# Substitutions in an antibody Fv against a Pseudomonas DUF3077 protein

The starting design was an antibody Fv whose heavy chain (HC) and light chain (LC) both rested on a mostly helical surface of a DUF3077 domain-containing protein from Pseudomonas. All structures and outcomes were computed, not measured, with each effect taken from the score of a predicted interface.

Target sequence: MAGSREIALEQALIALIAAAEESDVDMHAWLGKATSYIMDSGGHFNLGSAYSVRACKEISDAHADVLTRIEAD

Starting design: VH: QVQLVQSGAEVKKPGASVKVSCKASGYTITRHELHWVRQAPGQGLEWMGRIGRKGGIPKYAPRLQDRVTMTRDTSTSTVYMELSSLRSEDTAVYYCARLTRGPGKDYWGQGTTVTVSS VL: DVVMTQSPLSLPVTLGQPASISCKSSQSLDFLGGNTYLHWFQQRPGQSPRRLIYKVSNRDSGVPDRFSGSGSGTDFTLKISRVEAEDVGVYYCMQAYQLPYTFGQGTRLEIK

Modelled complex:
């Protein structure tokens, strides 16, 4: 069972990605930069390499979820 | 149900412009991207661009961006594609399409034949 | 631009036999650990295109299960397990990975 913090973080991630989609952001470039921050093991935004691949997957899945929700009209 | 109905065939001379309409029904046109794809006789499909959801900037294929403009009129639920400085290689069937990158059915107009000849 | 290259360009097939269409991209379409925006479209003679497969392997609603997609990276395949007469037409792969979106040149499937 996911904790309340995990649910809140997932909601926050989906909302931020949705806001970027609605703001006409170049999503390929933007999400690519986010991924590069995560994968940069010496960078300021890498919080530990153990979760880097999973974090990138969560971003990709959240973006796909946003695209699906856009079509649910 | 979603339906896209395009304007009729056009014959143009080189150097002229053409404006093709795509009238949408069954959904709110400002909530979805609408794309334009063309197909020259006997050739494959070429993506021309898209008009985004409300507030979004249209995006065009770089090859065409200096000659193409996409607009919409929400009061008539109609999207327009205008291509200027026409050349014979612009002869094609032009489709409007509501495309998705994930689940959800795509919807296509019936196509509009544009013939450019001197 | 991402160039999409299909093979074969012409595919005569006997009714009831399998068909396989290859699509190769000029750069990897793998994005962020798993969502690959490679789609397949069908255009029957005289008709507008329609999408069959999205994101490599997901069939759209109403598409028969004899259609399947697979692949990763730069190499993708559409398979028809048993070709039927209604499958005649031109098949296109398309990448929606980055702008401009690009199609393969098409594979014409015909019954021989």
């Amino acid at each position: 069972m996911a904790g309340s913090r995990e649910i809140a973080l997932e909601q926050a991630l989906i909302a931020l990605i949705a806001a970027a989609e609605e703001s006409d952001v170049d999503m390929h470039a933007w999400l690519g930069k986010a991924t590069s921050y995560i994968m940069d093991s010496g960078g300021h935004f890498n919080l530990g390499s153990a979760y880097s691949v999973r974090a990138c997957k969560e971003i990709s899945d959240a973006h796909a979820d946003v695209l699906t929700r856009i079509e649910a009209d | 149900q979603v339906q896209l109905v395009q304007s009729g065939a056009e014959v143009k001379k080189p150097g002229a412009s053409v404006k093709v309409s795509c009238k949408a029904s069954g959904y709110t046109i400002t909530r979805h991207e609408l794309h334009w794809v063309r197909q020259a006789p006997g050739q494959g499909l070429e993506w021309m661009g898209r008009i985004g959801r409300k507030g979004g900037i249209p995006k065009y294929a770089p090859r065409l961006q200096d000659r193409v403009t996409m607009t919409r009129d929400t009061s008539t639920s109609t999207v327009y594609m205008e291509l200027s400085s026409l050349r014979s290689e612009d002869t094609a069937v032009y489709y409007c399409a509501r495309l998705t990158r994930g689940p959800g059915k795509d919807y296509w107009g019936q196509g509009t034949t544009v013939t450019v000849s001197s | 631009d991402v160039v999409m290259t299909q093979s074969p360009l012409s595919l005569p097939v006997t009714l009831g036999q399998p068909a396989s269409i290859s699509c190769k991209s000029s750069q990897s379409l793998d994005f962020l650990g798993g969502n690959t925006y490679l789609h397949w479209f069908q255009q029957r003679p005289g008709q507008s295109p329609r999408r069959l497969i999205y994101k490599v392997s997901n069939r759209d609603s109403g598409v028969p299960d004899r259609f399947s997609g697979s692949g990763s990276g730069t190499d993708f395949t559409l398979k028809i397990s048993r070709v039927e007469a209604e499958d005649v037409g031109v098949y296109y792969c398309m990448q929606a990975y980055q702008l401009p979106y690009t199609f393969g040149q098409g594979t014409r499937l015909e019954i021989k």

Numbering is sequential along each chain, and residues without an HC or LC prefix belong to the target.

The HC faced an acidic region, where HC Arg50 formed a salt bridge with Asp24, HC Arg101 formed another with Glu21, and HC Arg53 hydrogen-bonded to the Glu21 backbone. LC Asn35 hydrogen-bonded to Ser60 and Asp61, LC Tyr37 lay against Leu67, and LC Phe31, LC Tyr97 and LC Gln98 gathered around His28.

## 1. LC Tyr97Glu

LC Tyr97Glu, in CDR-L3, was predicted to improve binding and became the baseline. The tyrosine had only leaned on His28, whereas glutamate also hydrogen-bonded to it, and LC Gln98 lost its own bond there. A carboxylate may be the better partner for this imidazole.

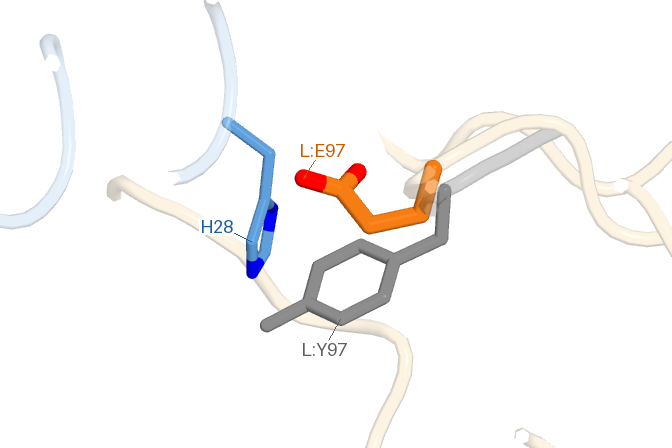
LC Tyr97Glu beside His28, with the old side chain gray, the new one orange and the target blue. Each close-up shows one of several predicted models, with close polar atoms joined by dashes; the text follows the consensus of the predictions, so the two can differ.

## 2. LC Tyr37His + LC Glu97Ser

LC Tyr37His + LC Glu97Ser was a far poorer predicted binder and was discarded. The variant could not be placed reliably, leaving its contacts unknown. Shorter side chains may have cost the packing against Leu67, the bond to His28, or both.

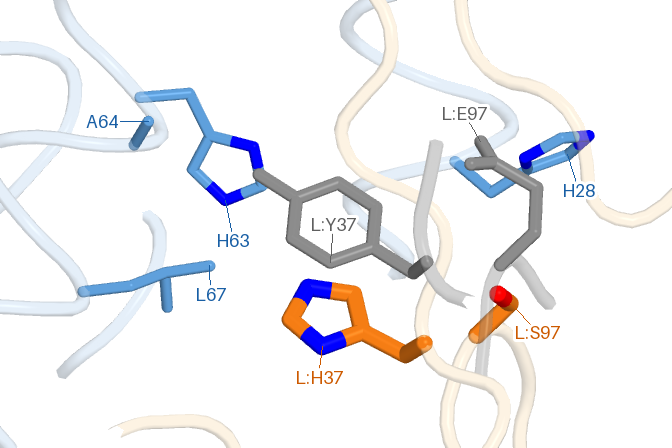
LC Tyr37His + LC Glu97Ser with His28, His63, Ala64 and Leu67.

## 3. LC Asn35Met

LC Asn35Met, in CDR-L1, was predicted to destabilize the complex severely. Asparagine had hydrogen-bonded to Asp61 and to both the side chain and backbone of Ser60. No dependable pose emerged, but methionine lacks the amide that supported this network.

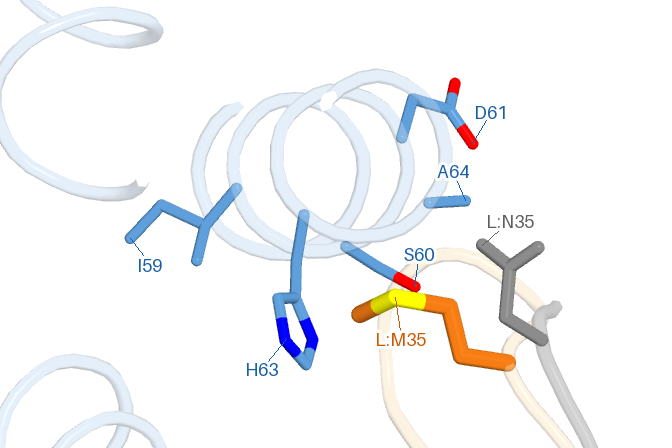
LC Asn35Met, overlaid on the baseline pose, near Ser60, Asp61 and Ala64.

## 4. HC Arg31Ser + LC Tyr37Phe

HC Arg31Ser + LC Tyr37Phe was inferior by the score. Either residue at HC position 31 only grazed Ile70. The phenylalanine kept Leu67 and added His63, but hydrogen bonds from LC Asn35 to Asp61 and from LC Glu97 to His28 disappeared. Those losses may explain the decline, though neither substitution was tested alone.

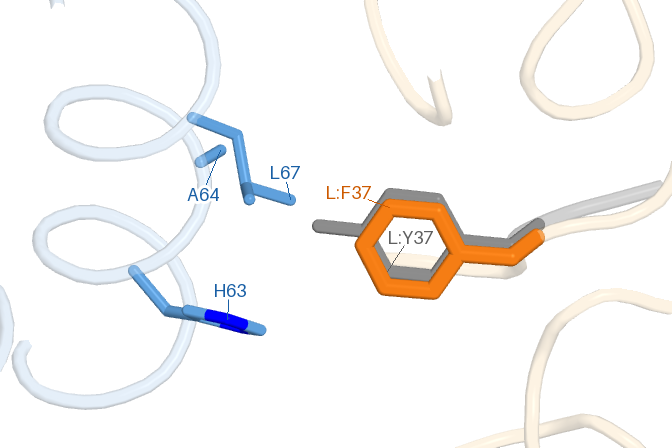
LC Tyr37Phe with His63, Ala64 and Leu67.

## 5. LC Asn35Pro

With LC Asn35Pro, the Fv was predicted to bind more weakly. Its placement was uncertain, but proline donates no hydrogen bonds and restricts the backbone, so it probably could not replace asparagine against Ser60 and Asp61.

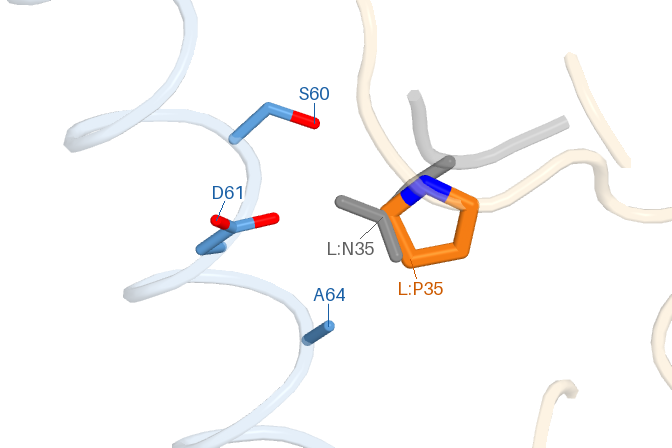
LC Asn35Pro with Ser60, Asp61 and Ala64.

## 6. HC Arg101Pro + LC Gly33Arg

HC Arg101Pro + LC Gly33Arg was predicted to impair binding greatly. In the baseline, HC Arg101 rested on Leu67 and LC Gly33 brushed Lys57, while the variant had no trustworthy pose. Proline might have distorted CDR-H3, or the new arginine might have been repelled by Lys57.

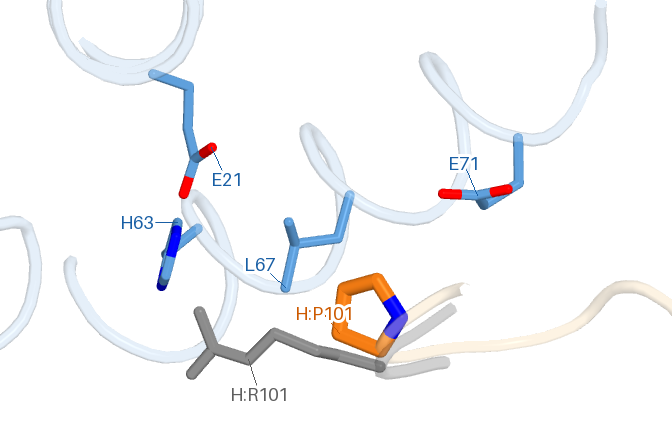
HC Arg101Pro, overlaid on the baseline pose, with Glu21, Leu67 and Glu71.

## 7. HC Gly55Leu + HC Arg101Lys

HC Gly55Leu + HC Arg101Lys was predicted to bind much more tightly, and both substitutions were carried forward. In CDR-H2, leucine reached Ser23, where glycine had made no steady contact. The lysine preserved the packing against Leu67, and its backbone bonded to Glu71. The LC Asn35 backbone also gained a bond to Ser60. Added packing and hydrogen bonding plausibly helped, but the two contributions could not be separated.

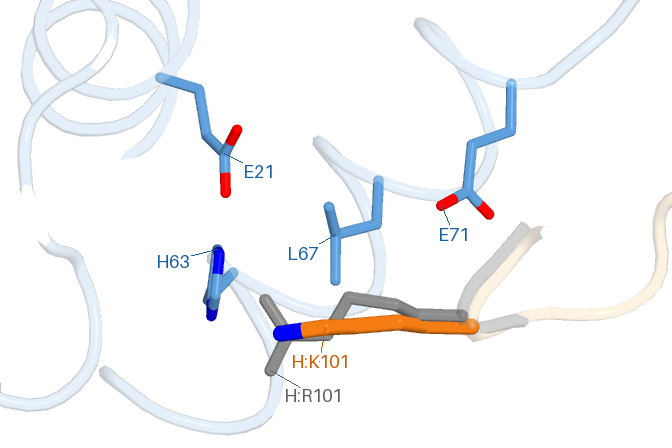
HC Arg101Lys with Glu21, His63, Leu67 and Glu71.

## 8. HC Ile57Leu + LC Asn35Leu

By the score, HC Ile57Leu + LC Asn35Leu was far inferior to the new baseline. HC Leu57 met Asp24 as isoleucine had, while LC Leu35 touched Ser60 without any of the asparagine's hydrogen bonds. CDR-H3 also lost packing against Leu67 and Glu71. New bonds from CDR-H1 to the target backbone apparently did not compensate.

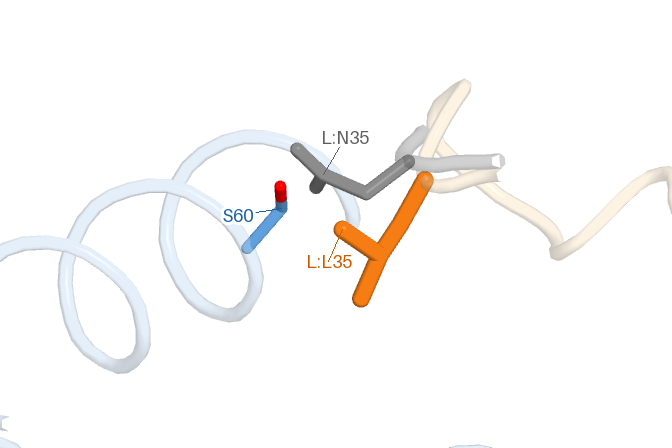
LC Asn35Leu beside Ser60, with the baseline binder overlaid on the variant's pose.

## 9. LC Phe31Tyr + LC Asn35Arg

LC Phe31Tyr + LC Asn35Arg gave a much poorer predicted binder. The phenylalanine had contacted His28, Leu31 and Gly32, but the variant's position was too uncertain for comparison. Arginine may have been too long for the site at Ser60 and Asp61, although the added hydroxyl could also have mattered.

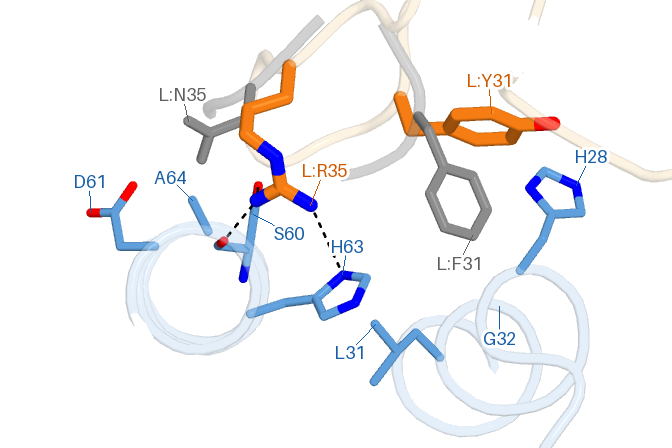
LC Phe31Tyr + LC Asn35Arg with His28, Leu31, Gly32, Ser60 and Asp61.

## 10. HC Gly102Ala

HC Gly102Ala left predicted binding essentially unchanged and was not kept. This CDR-H3 position exchanged a backbone hydrogen bond to Glu71 for packing against Leu67 and Thr68. CDR-H1 gained bonds to the target backbone, while HC His32 and HC Arg98 lost their polar links to Asp73. Gains and losses seemed to cancel.

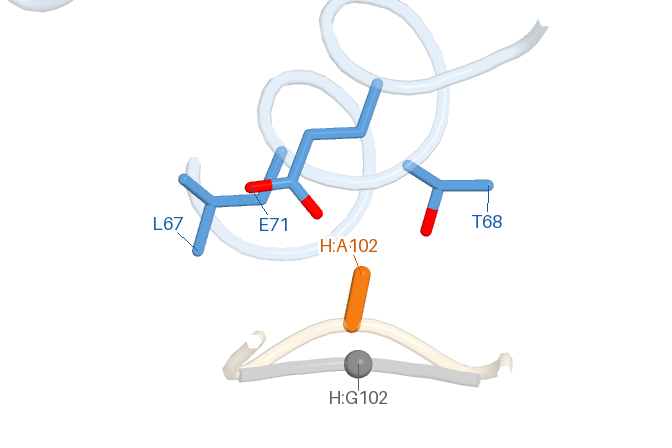
HC Gly102Ala with Leu67, Thr68 and Glu71.

## 11. LC Tyr37Ser

LC Tyr37Ser was predicted to destabilize the complex sharply. No reliable pose was obtained, but serine was probably too small to cover Leu67 as tyrosine had. Size may not be the whole explanation, since the histidine and phenylalanine variants also declined, each with a second substitution.

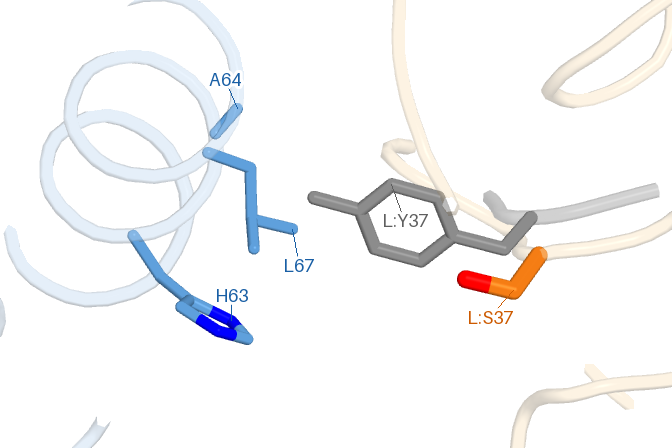
LC Tyr37Ser with His63, Ala64 and Leu67.

## 12. HC Asp106Val

HC Asp106Val was predicted to stabilize the complex and joined the baseline. Neither residue at this CDR-H3 position steadily touched the target. Elsewhere, LC Leu32 shifted from Leu31 and Ser60 to Cys56, and HC His32 lost its bond to Asp73. These contacts did not explain the gain, though removing a negative charge might suit an acidic target.

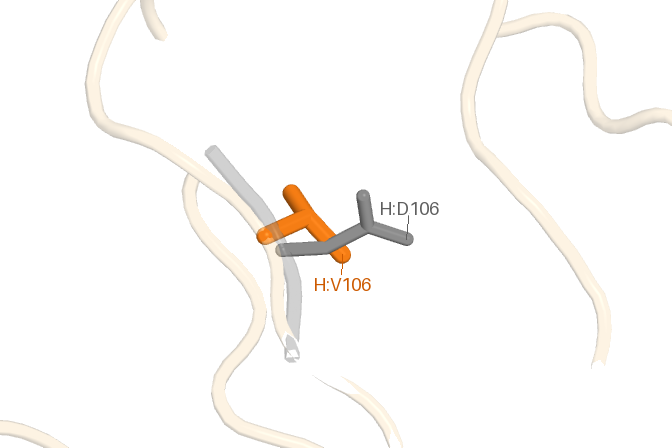
HC Asp106Val, with no target residue near enough to draw.

## 13. HC Leu55Tyr

HC Leu55Tyr was comparable by the score, so leucine stayed. Tyrosine gave up Ser23 and only skimmed Glu22, and HC Arg53 lost its bond to the Glu21 backbone. LC Leu32 returned from Cys56 to Leu31 and Ser60. The Ser23 contact therefore appeared dispensable.

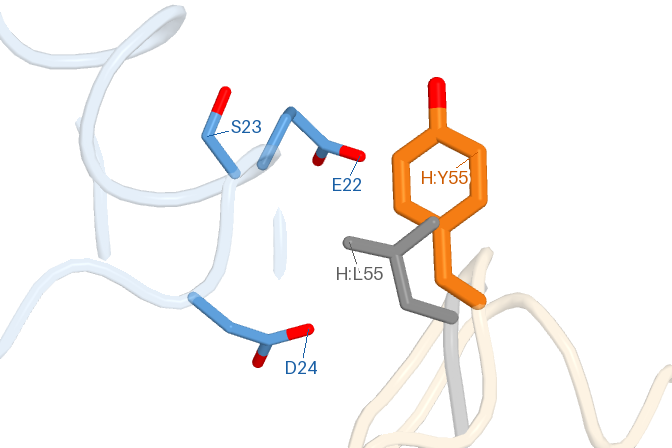
HC Leu55Tyr with Glu22, Ser23 and Asp24.

## 14. HC Arg53Tyr + HC Gly104Pro

The variant carrying HC Arg53Tyr + HC Gly104Pro was predicted to bind far more weakly. Tyrosine lay against Glu22 and Ile70 but lacked the arginine's salt bridge and hydrogen bond to Glu21. The new proline pressed against Glu71 and Ala72, while HC Pro103 left Thr68. Losing Glu21 or stiffening CDR-H3 may have outweighed a new salt bridge between HC Lys54 and Glu22.

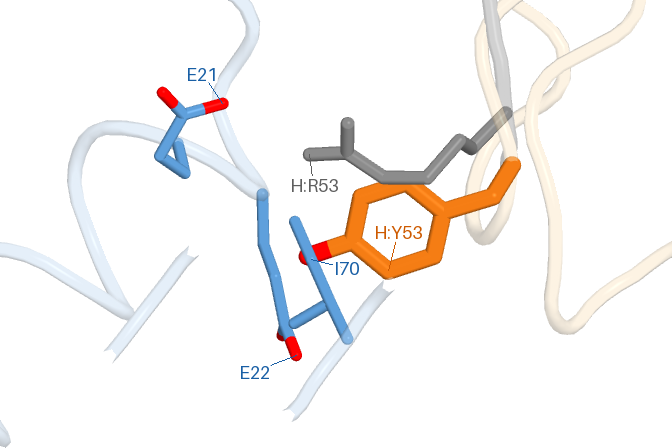
HC Arg53Tyr with Glu21, Glu22 and Ile70.

## 15. HC Lys59His + LC Asn35Leu

HC Lys59His + LC Asn35Leu was predicted to impair binding. The histidine, like the lysine, scarcely reached the target, and leucine again replaced the hydrogen bonds to Ser60 and Asp61 with simple contact at Ser60. Asp24 gained bonds to the CDR-H2 backbone but lost its salt bridge with HC Arg50, and LC Glu97 no longer bonded to His28. The polar losses probably dominated.

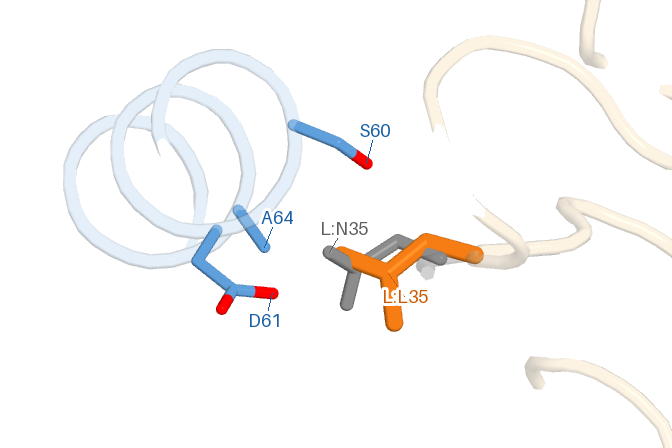
LC Asn35Leu with Ser60, Asp61 and Ala64.

## 16. LC Asp30Thr

LC Asp30Thr made no appreciable difference to predicted binding and was not adopted. Neither side chain at this CDR-L1 position held a steady contact with the target, consistent with the neutral result.

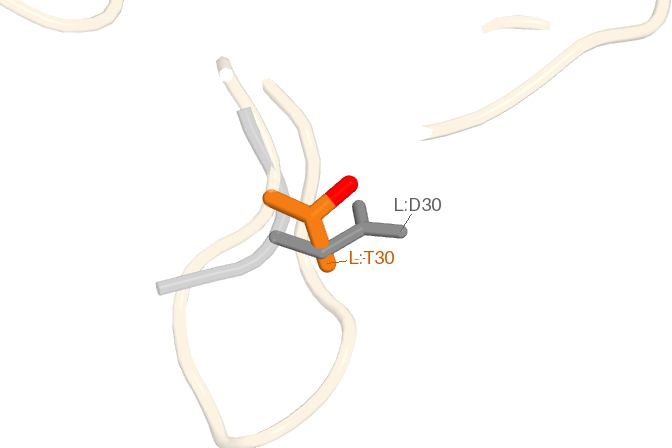
LC Asp30Thr, with no target residue within drawing range.

## The final design and what the predictions favored

The best design was variant 12, which carried HC Gly55Leu + HC Arg101Lys + HC Asp106Val + LC Tyr97Glu. It was a far better predicted binder than the starting design, and its interface was modelled with moderate confidence.

Final design: VH: QVQLVQSGAEVKKPGASVKVSCKASGYTITRHELHWVRQAPGQGLEWMGRIGRKLGIPKYAPRLQDRVTMTRDTSTSTVYMELSSLRSEDTAVYYCARLTKGPGKVYWGQGTTVTVSS VL: DVVMTQSPLSLPVTLGQPASISCKSSQSLDFLGGNTYLHWFQQRPGQSPRRLIYKVSNRDSGVPDRFSGSGSGTDFTLKISRVEAEDVGVYYCMQAEQLPYTFGQGTRLEIK

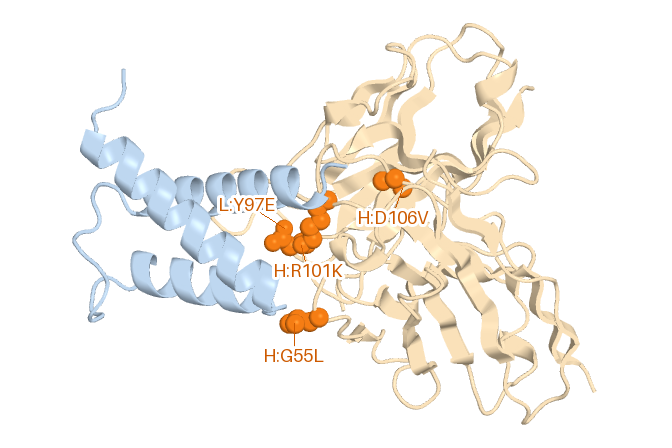
The final complex, with the target pale blue, the binder pale orange and the substituted side chains as orange spheres.

On the LC, the predictions favored a small amide, LC Asn35, for hydrogen bonding to Ser60 and Asp61, an aromatic LC Tyr37 against Leu67, and an acidic LC Glu97 beside His28. Every variant that replaced LC Asn35 or LC Tyr37 scored worse.

On the HC, the favored design met the target's acids with arginines: HC Arg50 at Asp24, HC Arg53 at Glu21 and HC Arg98 at Asp73. HC Lys101 supplied a long aliphatic stem for Leu67 and a backbone bond to Glu71, accompanied by either leucine or tyrosine at HC position 55. Valine was preferred to aspartate at HC position 106, despite making no steady contact.

The predictions argued against hydrophobic residues at LC position 35 and a small residue at LC position 37. More tentatively, because these substitutions came in pairs, they also disfavored removing HC Arg53 or adding prolines to CDR-H3.